The target is an anti-sigma factor antagonist from an Armatimonadota bacterium.

Target sequence: MNLRVEVDRDMPSPEMVIVRVEGEVDVYTSPRLKQEIVEQLNDGKTRIIVDLNSVEYLDSTALGVLIGGLKRARERGGDLQLICNNARILRIFEITGLTRIFQIHRSREEALAAPR

Starting nanobody, numbered sequentially along the chain: EVQLVESGGGVVQPGGSLRLSCAASGSTYRFDYMAWYRQAPGKQRELVALIVGDRTTFSADSVKGRFTISRVNAKDTVYLQMNSLRPEDTALYYCYMFYGSRREEVDYWGQGTLVTVSS

Here is the predicted structure of the unmutated complex.
């Protein structure tokens, strides 16, 4: 497997979780990421932060998982936000216009400091 | 040469409906990200709706519940169903398609189709 997903629940508030993603997110691996996002929402997390800083590759399937997760979080009055400081990955969000719908932080520190 | 050709624009009364379509021609890519943008006079281009794969969609808050994006599976054709149209929906509507792989990332824009909602 070329994808690793880790969940960090040691957060300043109980509704908050960071989902750290490592490796490649594509048609073969994105179901693992989708499953984790859904599980965190079902566990009552309403502010999900997906950390993409260790992601080497995203395809359109990965974008679909993130967009679907955002929609599910918003239906519950929450949000799905991103951490990304990788220029190659950020470029995909910029050219597709997704920077307008996701809040993207540069670091964990920035994400944890944000009011929501 | 890849070309995106929009159609379905026109003049419509408030409360009316239009269906925009966009087809890609000359492409060897199987596009997996498709979107509609619009640009009203004096404003920046804004995302209206997107579809990833065959069923994951997102719509801007300003059109949520009124506009629906869809595609035909196995074709590079995308639609925007626009219901309950308002004068503020008047804009030039652009089709956008993106393909990304490990080797390359490409995107294409259509030339736009005009939607005018006039009282």
């Amino acid at each position: 497997m070329n994808l690793r997903v880790e969940v960090d629940r040691d957060m300043p508030s109980p509704e908050m979780v960071i989902v750290r993603v490592e490796g490649e997110v594509d048609v073969y691996t994105s179901p693992r990421l989708k499953q984790e996002i859904v599980e965190q929402l079902n566990d009552g997390k309403t502010r999900i932060i997906v950390d993409l800083n260790s992601v080497e590759y995203l395809d359109s399937t990965a974008l679909g998982v993130l967009i679907g997760g955002l929609k599910r979080a918003r239906e519950r009055g929450g949000d799905l936000q991103l951490i990304c400081n990788n220029a190659r990955i950020l470029r995909i969000f910029e050219i597709t216009g997704l920077t307008r719908i996701f809040q993207i932080h540069r670091s964990r520190e920035e994400a944890l400091a944000a009011p929501r | 040469e890849v070309q995106l050709v929009e159609s379905g624009g026109g003049v419509v009364q408030p409360g009316g409906s239009l269906r925009l379509s966009c087809a890609a021609s000359g492409s060897t890519y199987r596009f997996d990200y498709m979107a509609w943008y619009r640009q009203a006079p004096g404003k920046q281009r804004e995302l209206v709706a997107l579809i990833v794969g065959d069923r994951t969609t997102f719509s801007a808050d300003s059109v949520k519940g009124r506009f629906t994006i869809s595609r035909v599976n196995a074709k590079d054709t995308v639609y925007l169903q626009m219901n309950s149209l308002r004068p503020e929906d008047t804009a030039l509507y652009y089709c956008y398609m993106f393909y990304g792989s490990r080797r390359e990332e490409v995107d294409y824009w259509g030339q736009g189709t005009l939607v005018t909602v006039s009282s």

All structures and changes in binding described here come from prediction, not measurement.

## Mutant 1: L50I+F98Y

The predicted effect of L50I+F98Y is strongly negative against the starting design, our first baseline. In the binder's CDR2, Leu50 packs on target Ile67, whereas Ile50 only grazes target Thr96 and Leu98. In CDR3, Phe98 rests on target Ile95 and Thr96, and Tyr98 keeps only Ile95. Binder Tyr33 also loses its hydrogen bond to the target's Thr96 backbone. Looser packing may be responsible, but neither mutation can be singled out.

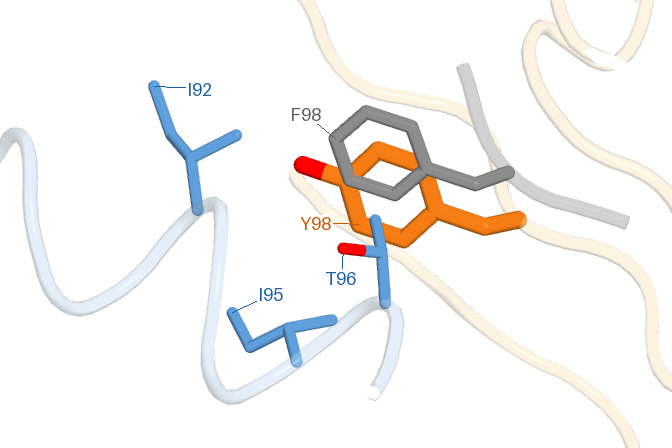
F98Y beside target Ile92, Ile95 and Thr96, with the old side chain in gray, the new one in orange and the target's residues in blue. In every panel, a dashed line is a polar contact in that particular model; the text counts only contacts that most of the models share.

## Mutant 2: F98L

With F98L alone, the nanobody is less likely to bind, by the model. The smaller leucine leaves target Ile95 and Thr96 for Ile92. New hydrogen bonds form to target Tyr57 and Arg100, but binder Tyr33 loses its backbone partner, and binder Val52 and Thr56 lose some packing. In this setting, the aromatic ring seems to help seat the surrounding residues.

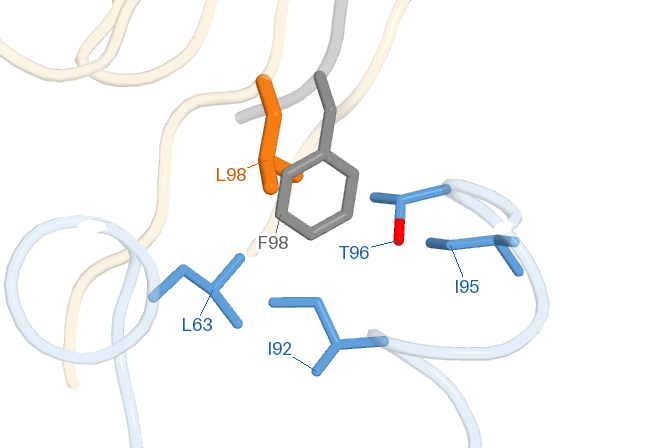
F98L with target Leu63, Ile92, Ile95 and Thr96.

## Mutant 3: L50M

L50M is expected to hurt badly. Methionine keeps the binder's contact with target Ile67 and adds one with target Leu98, so the contacts do not explain the result. A longer, more flexible chain may cost more to hold in place than it earns.

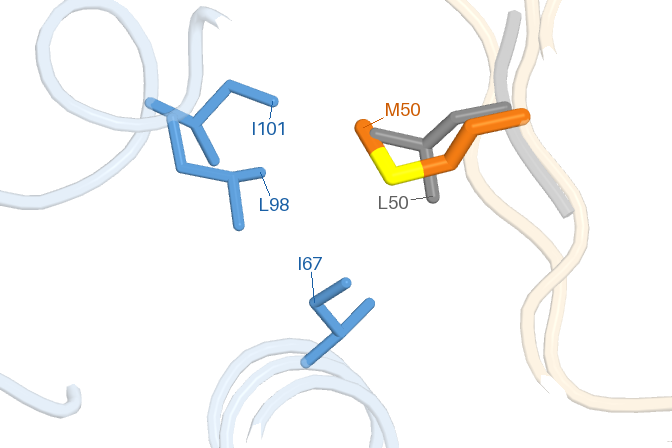
L50M with target Ile67, Leu98 and Ile101.

## Mutant 4: G100I

G100I has a positive predicted effect and becomes the baseline. Gly100, in the binder's CDR3, has no side chain and only brushes target Tyr57. Isoleucine packs against target Asp59 and Ile92. Other binder residues gain too: Tyr33 reaches target Leu63, Phe98 reaches Ile92, and Arg102 forms a backbone hydrogen bond with Tyr57. The branched, nonpolar side chain probably fills unused space and may steady the loop.

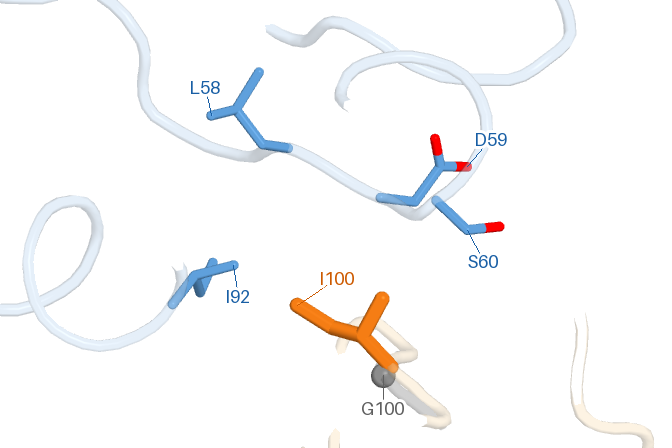
G100I with target Leu58, Asp59, Ser60 and Ile92.

## Mutant 5: V52Q+S101L

By the model, V52Q+S101L is far less likely to bind than the new baseline. Binder Val52 in CDR2 sits against target Ser60 and Gly64, while binder Ser101 hardly meets target Tyr57. The mutant cannot be placed with confidence, so its contacts are unknown. A glycine lets a helix be approached closely, which might leave little room for glutamine, though the leucine could also be at fault.

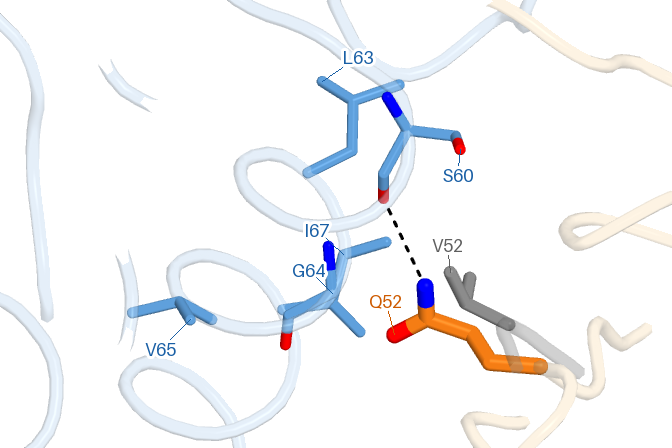
V52Q with target Ser60, Leu63, Gly64 and Ile67.

## Mutant 6: L50W

For L50W, the predicted effect is large and negative. The baseline has binder Leu50 against target Ile67, but tryptophan yields no reliable model of the complex. Its double ring is plausibly too bulky here: a hydrophobic surface still demands the right shape.

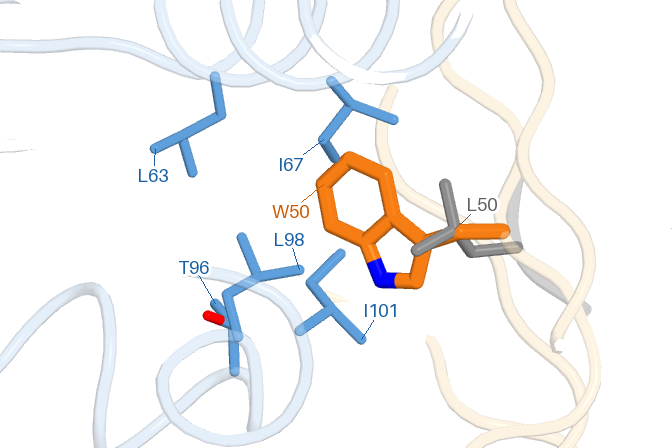
L50W with target Leu63, Ile67, Leu98 and Ile101.

## Mutant 7: T56L+Y96S

The pair T56L+Y96S is expected to hurt considerably. Binder position 56 packs on target Gly64 as either threonine or leucine. Binder Tyr96, at the base of CDR3, hydrogen-bonds to the target's Ile95 backbone and packs on its Thr96, whereas the short serine makes no lasting contact. Binder Val52 and Phe98 also shed some packing. Losing tyrosine's reach is the more visible cost, although it is not tested separately.

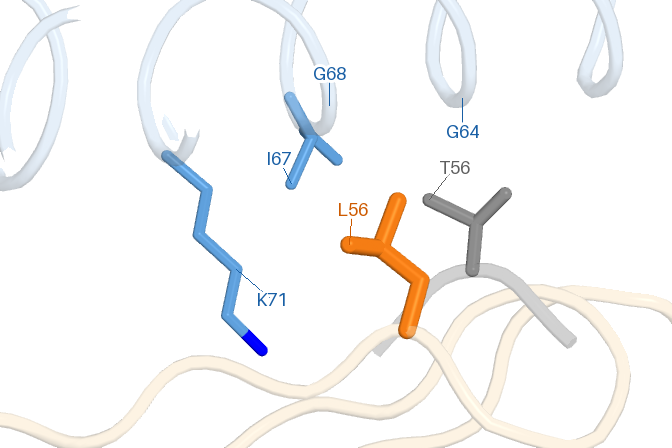
T56L with target Gly64, Ile67, Gly68 and Lys71.

## Mutant 8: R102I

R102I makes binding much less likely, by the model. Arg102 in the binder's CDR3 forms salt bridges with target Glu24 and Asp26, and meets target Tyr57 through both packing and a backbone hydrogen bond. Isoleucine retains only the packing. These acidic loop residues appear to need a positively charged partner, which a hydrocarbon cannot supply.

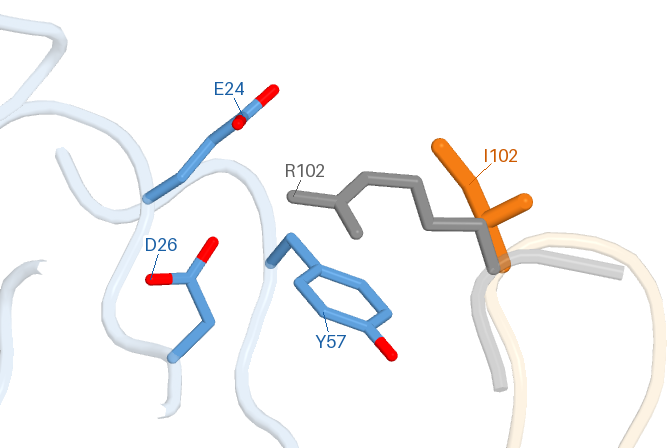
R102I with target Glu24, Asp26 and Tyr57.

## Mutant 9: D107P

The predicted effect of D107P is roughly neutral, and it is not carried forward. Asp107, late in the binder's CDR3, skims target Ile95, and proline packs against it. Binder Val52 gains target Ile67, but binder Asp32 loses its hydrogen bond to target Ser60, and binder Tyr33 slips off target Leu63 and Leu98. The gains and losses may simply cancel.

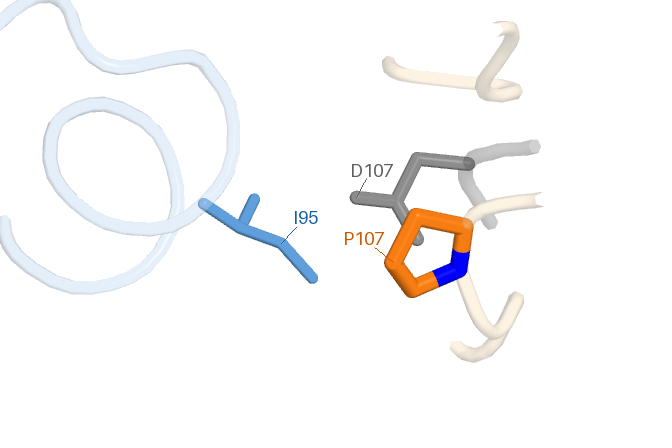
D107P with target Ile95.

## Mutant 10: L50S+F58Y

A strongly negative effect is predicted for L50S+F58Y. In the baseline, binder Leu50 and Phe58 both cover target Ile67, with Phe58 extending to target Leu70 and Ile101. No trustworthy binding geometry emerges for the mutant. Both mutations bring a hydroxyl to a nonpolar patch, and serine also removes bulk, so either could be costly.

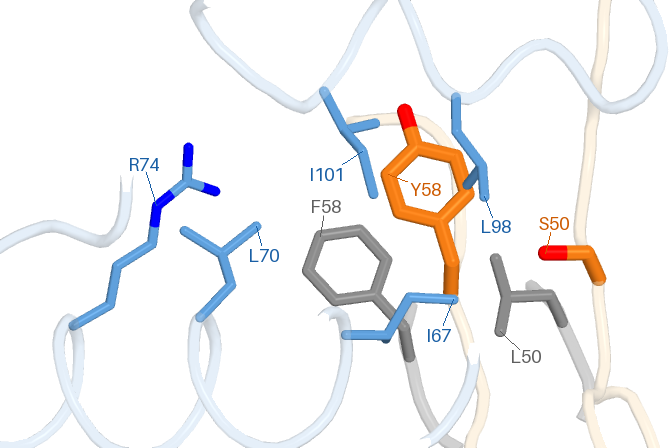
L50S+F58Y with target Ile67, Leu70, Leu98 and Ile101.

## Mutant 11: F98L+E105L

F98L+E105L is expected to help, and both mutations join G100I in the baseline. Glu105 in the binder's CDR3 scarcely contacts target Ile95, while Leu105 packs on both Ile92 and Ile95. Binder position 98 gives up its packing on target Ile92, Ile95 and Thr96 for glancing contacts. Binder Ile100 gains target Tyr57, and binder Tyr96 loses its hydrogen bond.

Replacing a charge with leucine beside exposed isoleucines makes chemical sense, and Leu105 may take over from the ring. Yet F98L alone was unfavorable before G100I, and E105L is not tested alone, so the credit belongs to the pair in this setting.

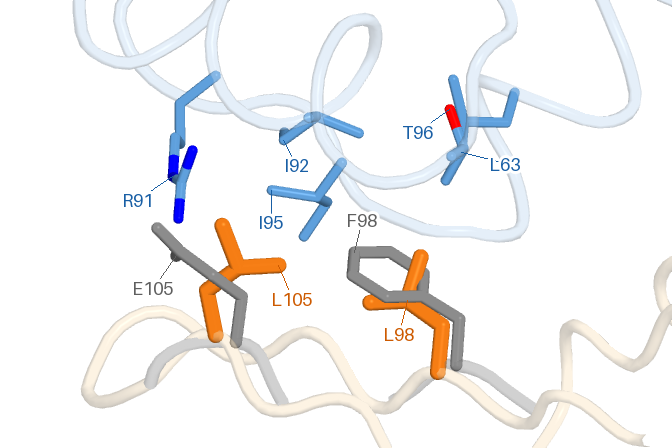
F98L+E105L with target Leu63, Ile92, Ile95 and Thr96.

## Mutant 12: Y96P

With Y96P, the model finds binding far less likely. Binder Tyr96 still packs on target Thr96, and proline holds no stable contact. Binder Tyr33 regains its hydrogen bond, but packing on target Leu63, Gly64 and Ile67 thins. As with serine, a small residue seems unable to reach the target, and proline may also distort the strand leading into CDR3.

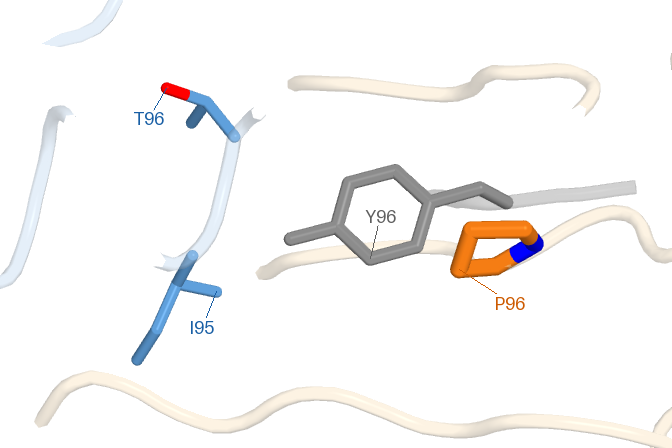
Y96P with target Ile95 and Thr96.

## Mutant 13: L50I

On its own, L50I is expected to make little difference, so Leu50 stays. Isoleucine keeps the packing on target Ile67, with minor gains and losses elsewhere. A branched residue of leucine's size thus seems acceptable. This casts suspicion on F98Y in the first mutant, although the baseline has changed since then.

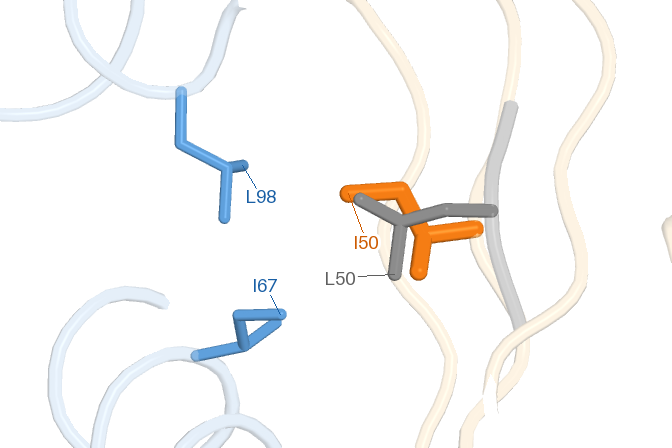
L50I with target Ile67 and Leu98.

## Mutant 14: Y33Q+R102K

Y33Q+R102K has a sharply negative predicted effect. In the binder's CDR1, Tyr33 packs on target Leu63 and Thr96. Glutamine keeps Thr96 and hydrogen-bonds to its backbone, but loses Leu63. Binder Lys102 pairs with target Glu24, dropping arginine's salt bridge to Asp26 and its backbone bond to Tyr57. Binder Leu50 and Ile100 lose packing too. Lysine may be unable to span the acids as arginine's broad tip does, but the missing ring could matter as much.

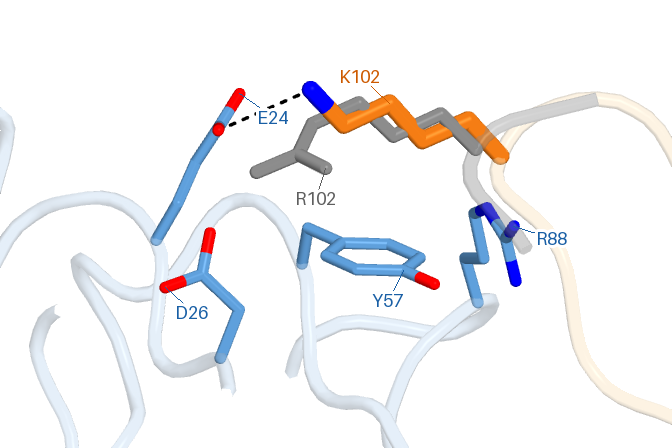
R102K with target Glu24, Asp26, Tyr57 and Arg88.

## Mutant 15: Y29R+I100G

The model rates Y29R+I100G as much less likely to bind. Binder Tyr29 in CDR1 has no persistent target contact, whereas binder Ile100 packs on target Tyr57, Asp59 and Ile92. The mutant's position on the target is too uncertain to interpret. Undoing the favorable G100I is the natural suspect, though the added arginine may contribute.

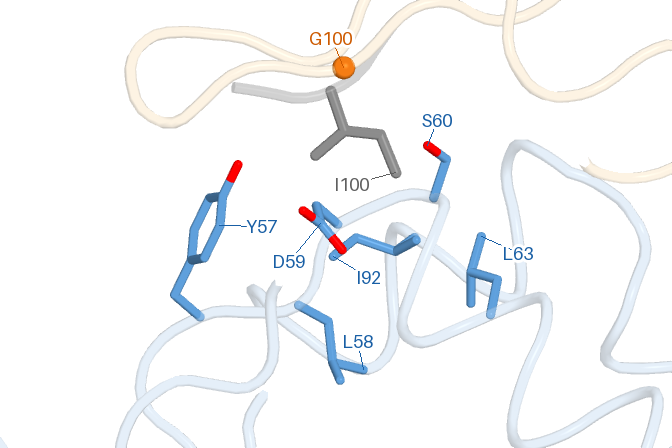
I100G with target Tyr57, Asp59, Leu63 and Ile92.

## Mutant 16: T56R+F58H

Together, T56R+F58H are expected to hurt a great deal. Binder Thr56 packs on target Gly64 and Ile67. Arginine keeps Gly64 and hydrogen-bonds to the target's Thr61 backbone, but leaves Ile67. Binder Phe58 covers target Ile67 and Ile101, while the smaller, more polar histidine just grazes Ile67. Both mutations uncover that isoleucine, and added hydrogen bonding apparently cannot compensate.

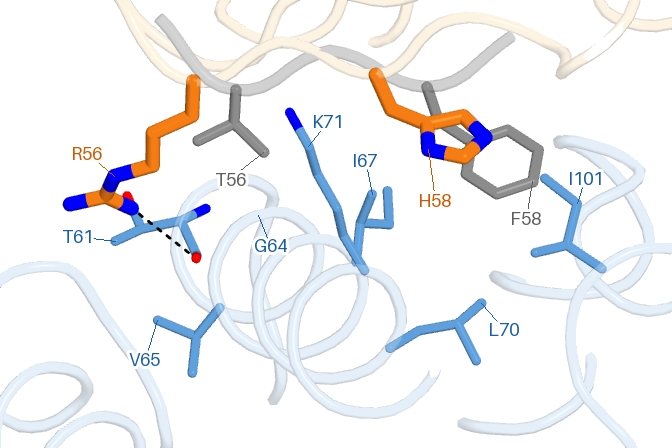
T56R+F58H with target Thr61, Gly64, Ile67 and Ile101.

## Mutant 17: I100V+S101V

The predicted effect of I100V+S101V is heavily negative. One carbon shorter than isoleucine, binder Val100 keeps target Asp59 but loses Tyr57 and Ile92. Binder Val101 loses serine's faint contact with target Tyr57, and the adjacent Arg102 no longer pairs with target Asp26. Either the shorter reach or a shift in the loop could explain the result.

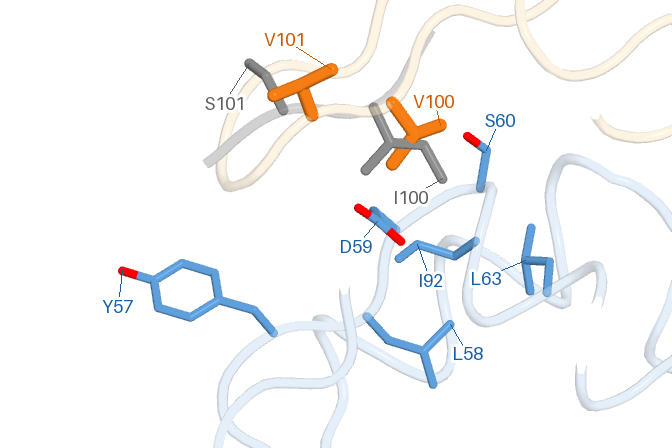
I100V+S101V with target Tyr57, Asp59, Leu63 and Ile92.

## What the predictions favor

The best design carries F98L+G100I+E105L. By the model, it is far more likely to bind than the starting nanobody, and its interface is predicted with confidence.

Final sequence: EVQLVESGGGVVQPGGSLRLSCAASGSTYRFDYMAWYRQAPGKQRELVALIVGDRTTFSADSVKGRFTISRVNAKDTVYLQMNSLRPEDTALYYCYMLYISRRELVDYWGQGTLVTVSS

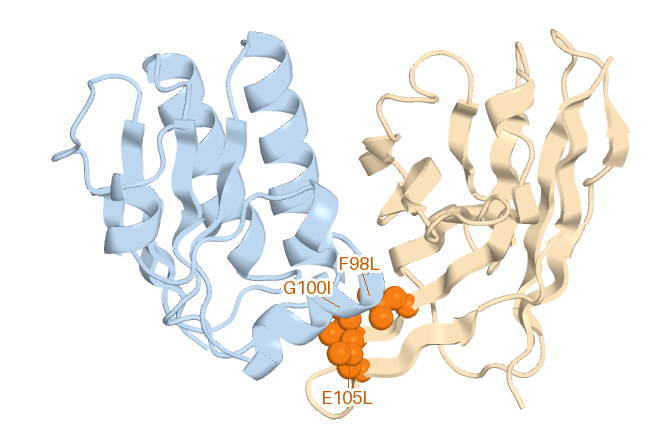
The final complex, with the target in pale blue, the binder in pale orange and the side chains that differ from the start as orange spheres.

The predictions favor close-fitting nonpolar side chains over the target's helices. In CDR3, binder Ile100 spans target Tyr57, Asp59 and Ile92, and binder Leu105 covers target Ile92 and Ile95. Leucine at binder position 98 is favored only in their company. Around target Ile67, the model prefers leucine or isoleucine at binder position 50, alongside Phe58. The binder's compact Val52 and Thr56 lie against target Gly64, and its Tyr33 and Tyr96 reach target Thr96.

The clearest charge preference is for binder Arg102, facing target Glu24 and Asp26. Hydrogen bonds also link binder Asp32 to target Ser60, and binder Tyr37 to the target's Thr96 backbone, though neither binder residue is varied.

The predictions argue against methionine or tryptophan at binder position 50, small residues at 96 and removing the charge at 102. On the weaker evidence of paired mutations, they also discourage shrinking binder Ile100, enlarging Ser101 or making the CDR2 packing residues more polar.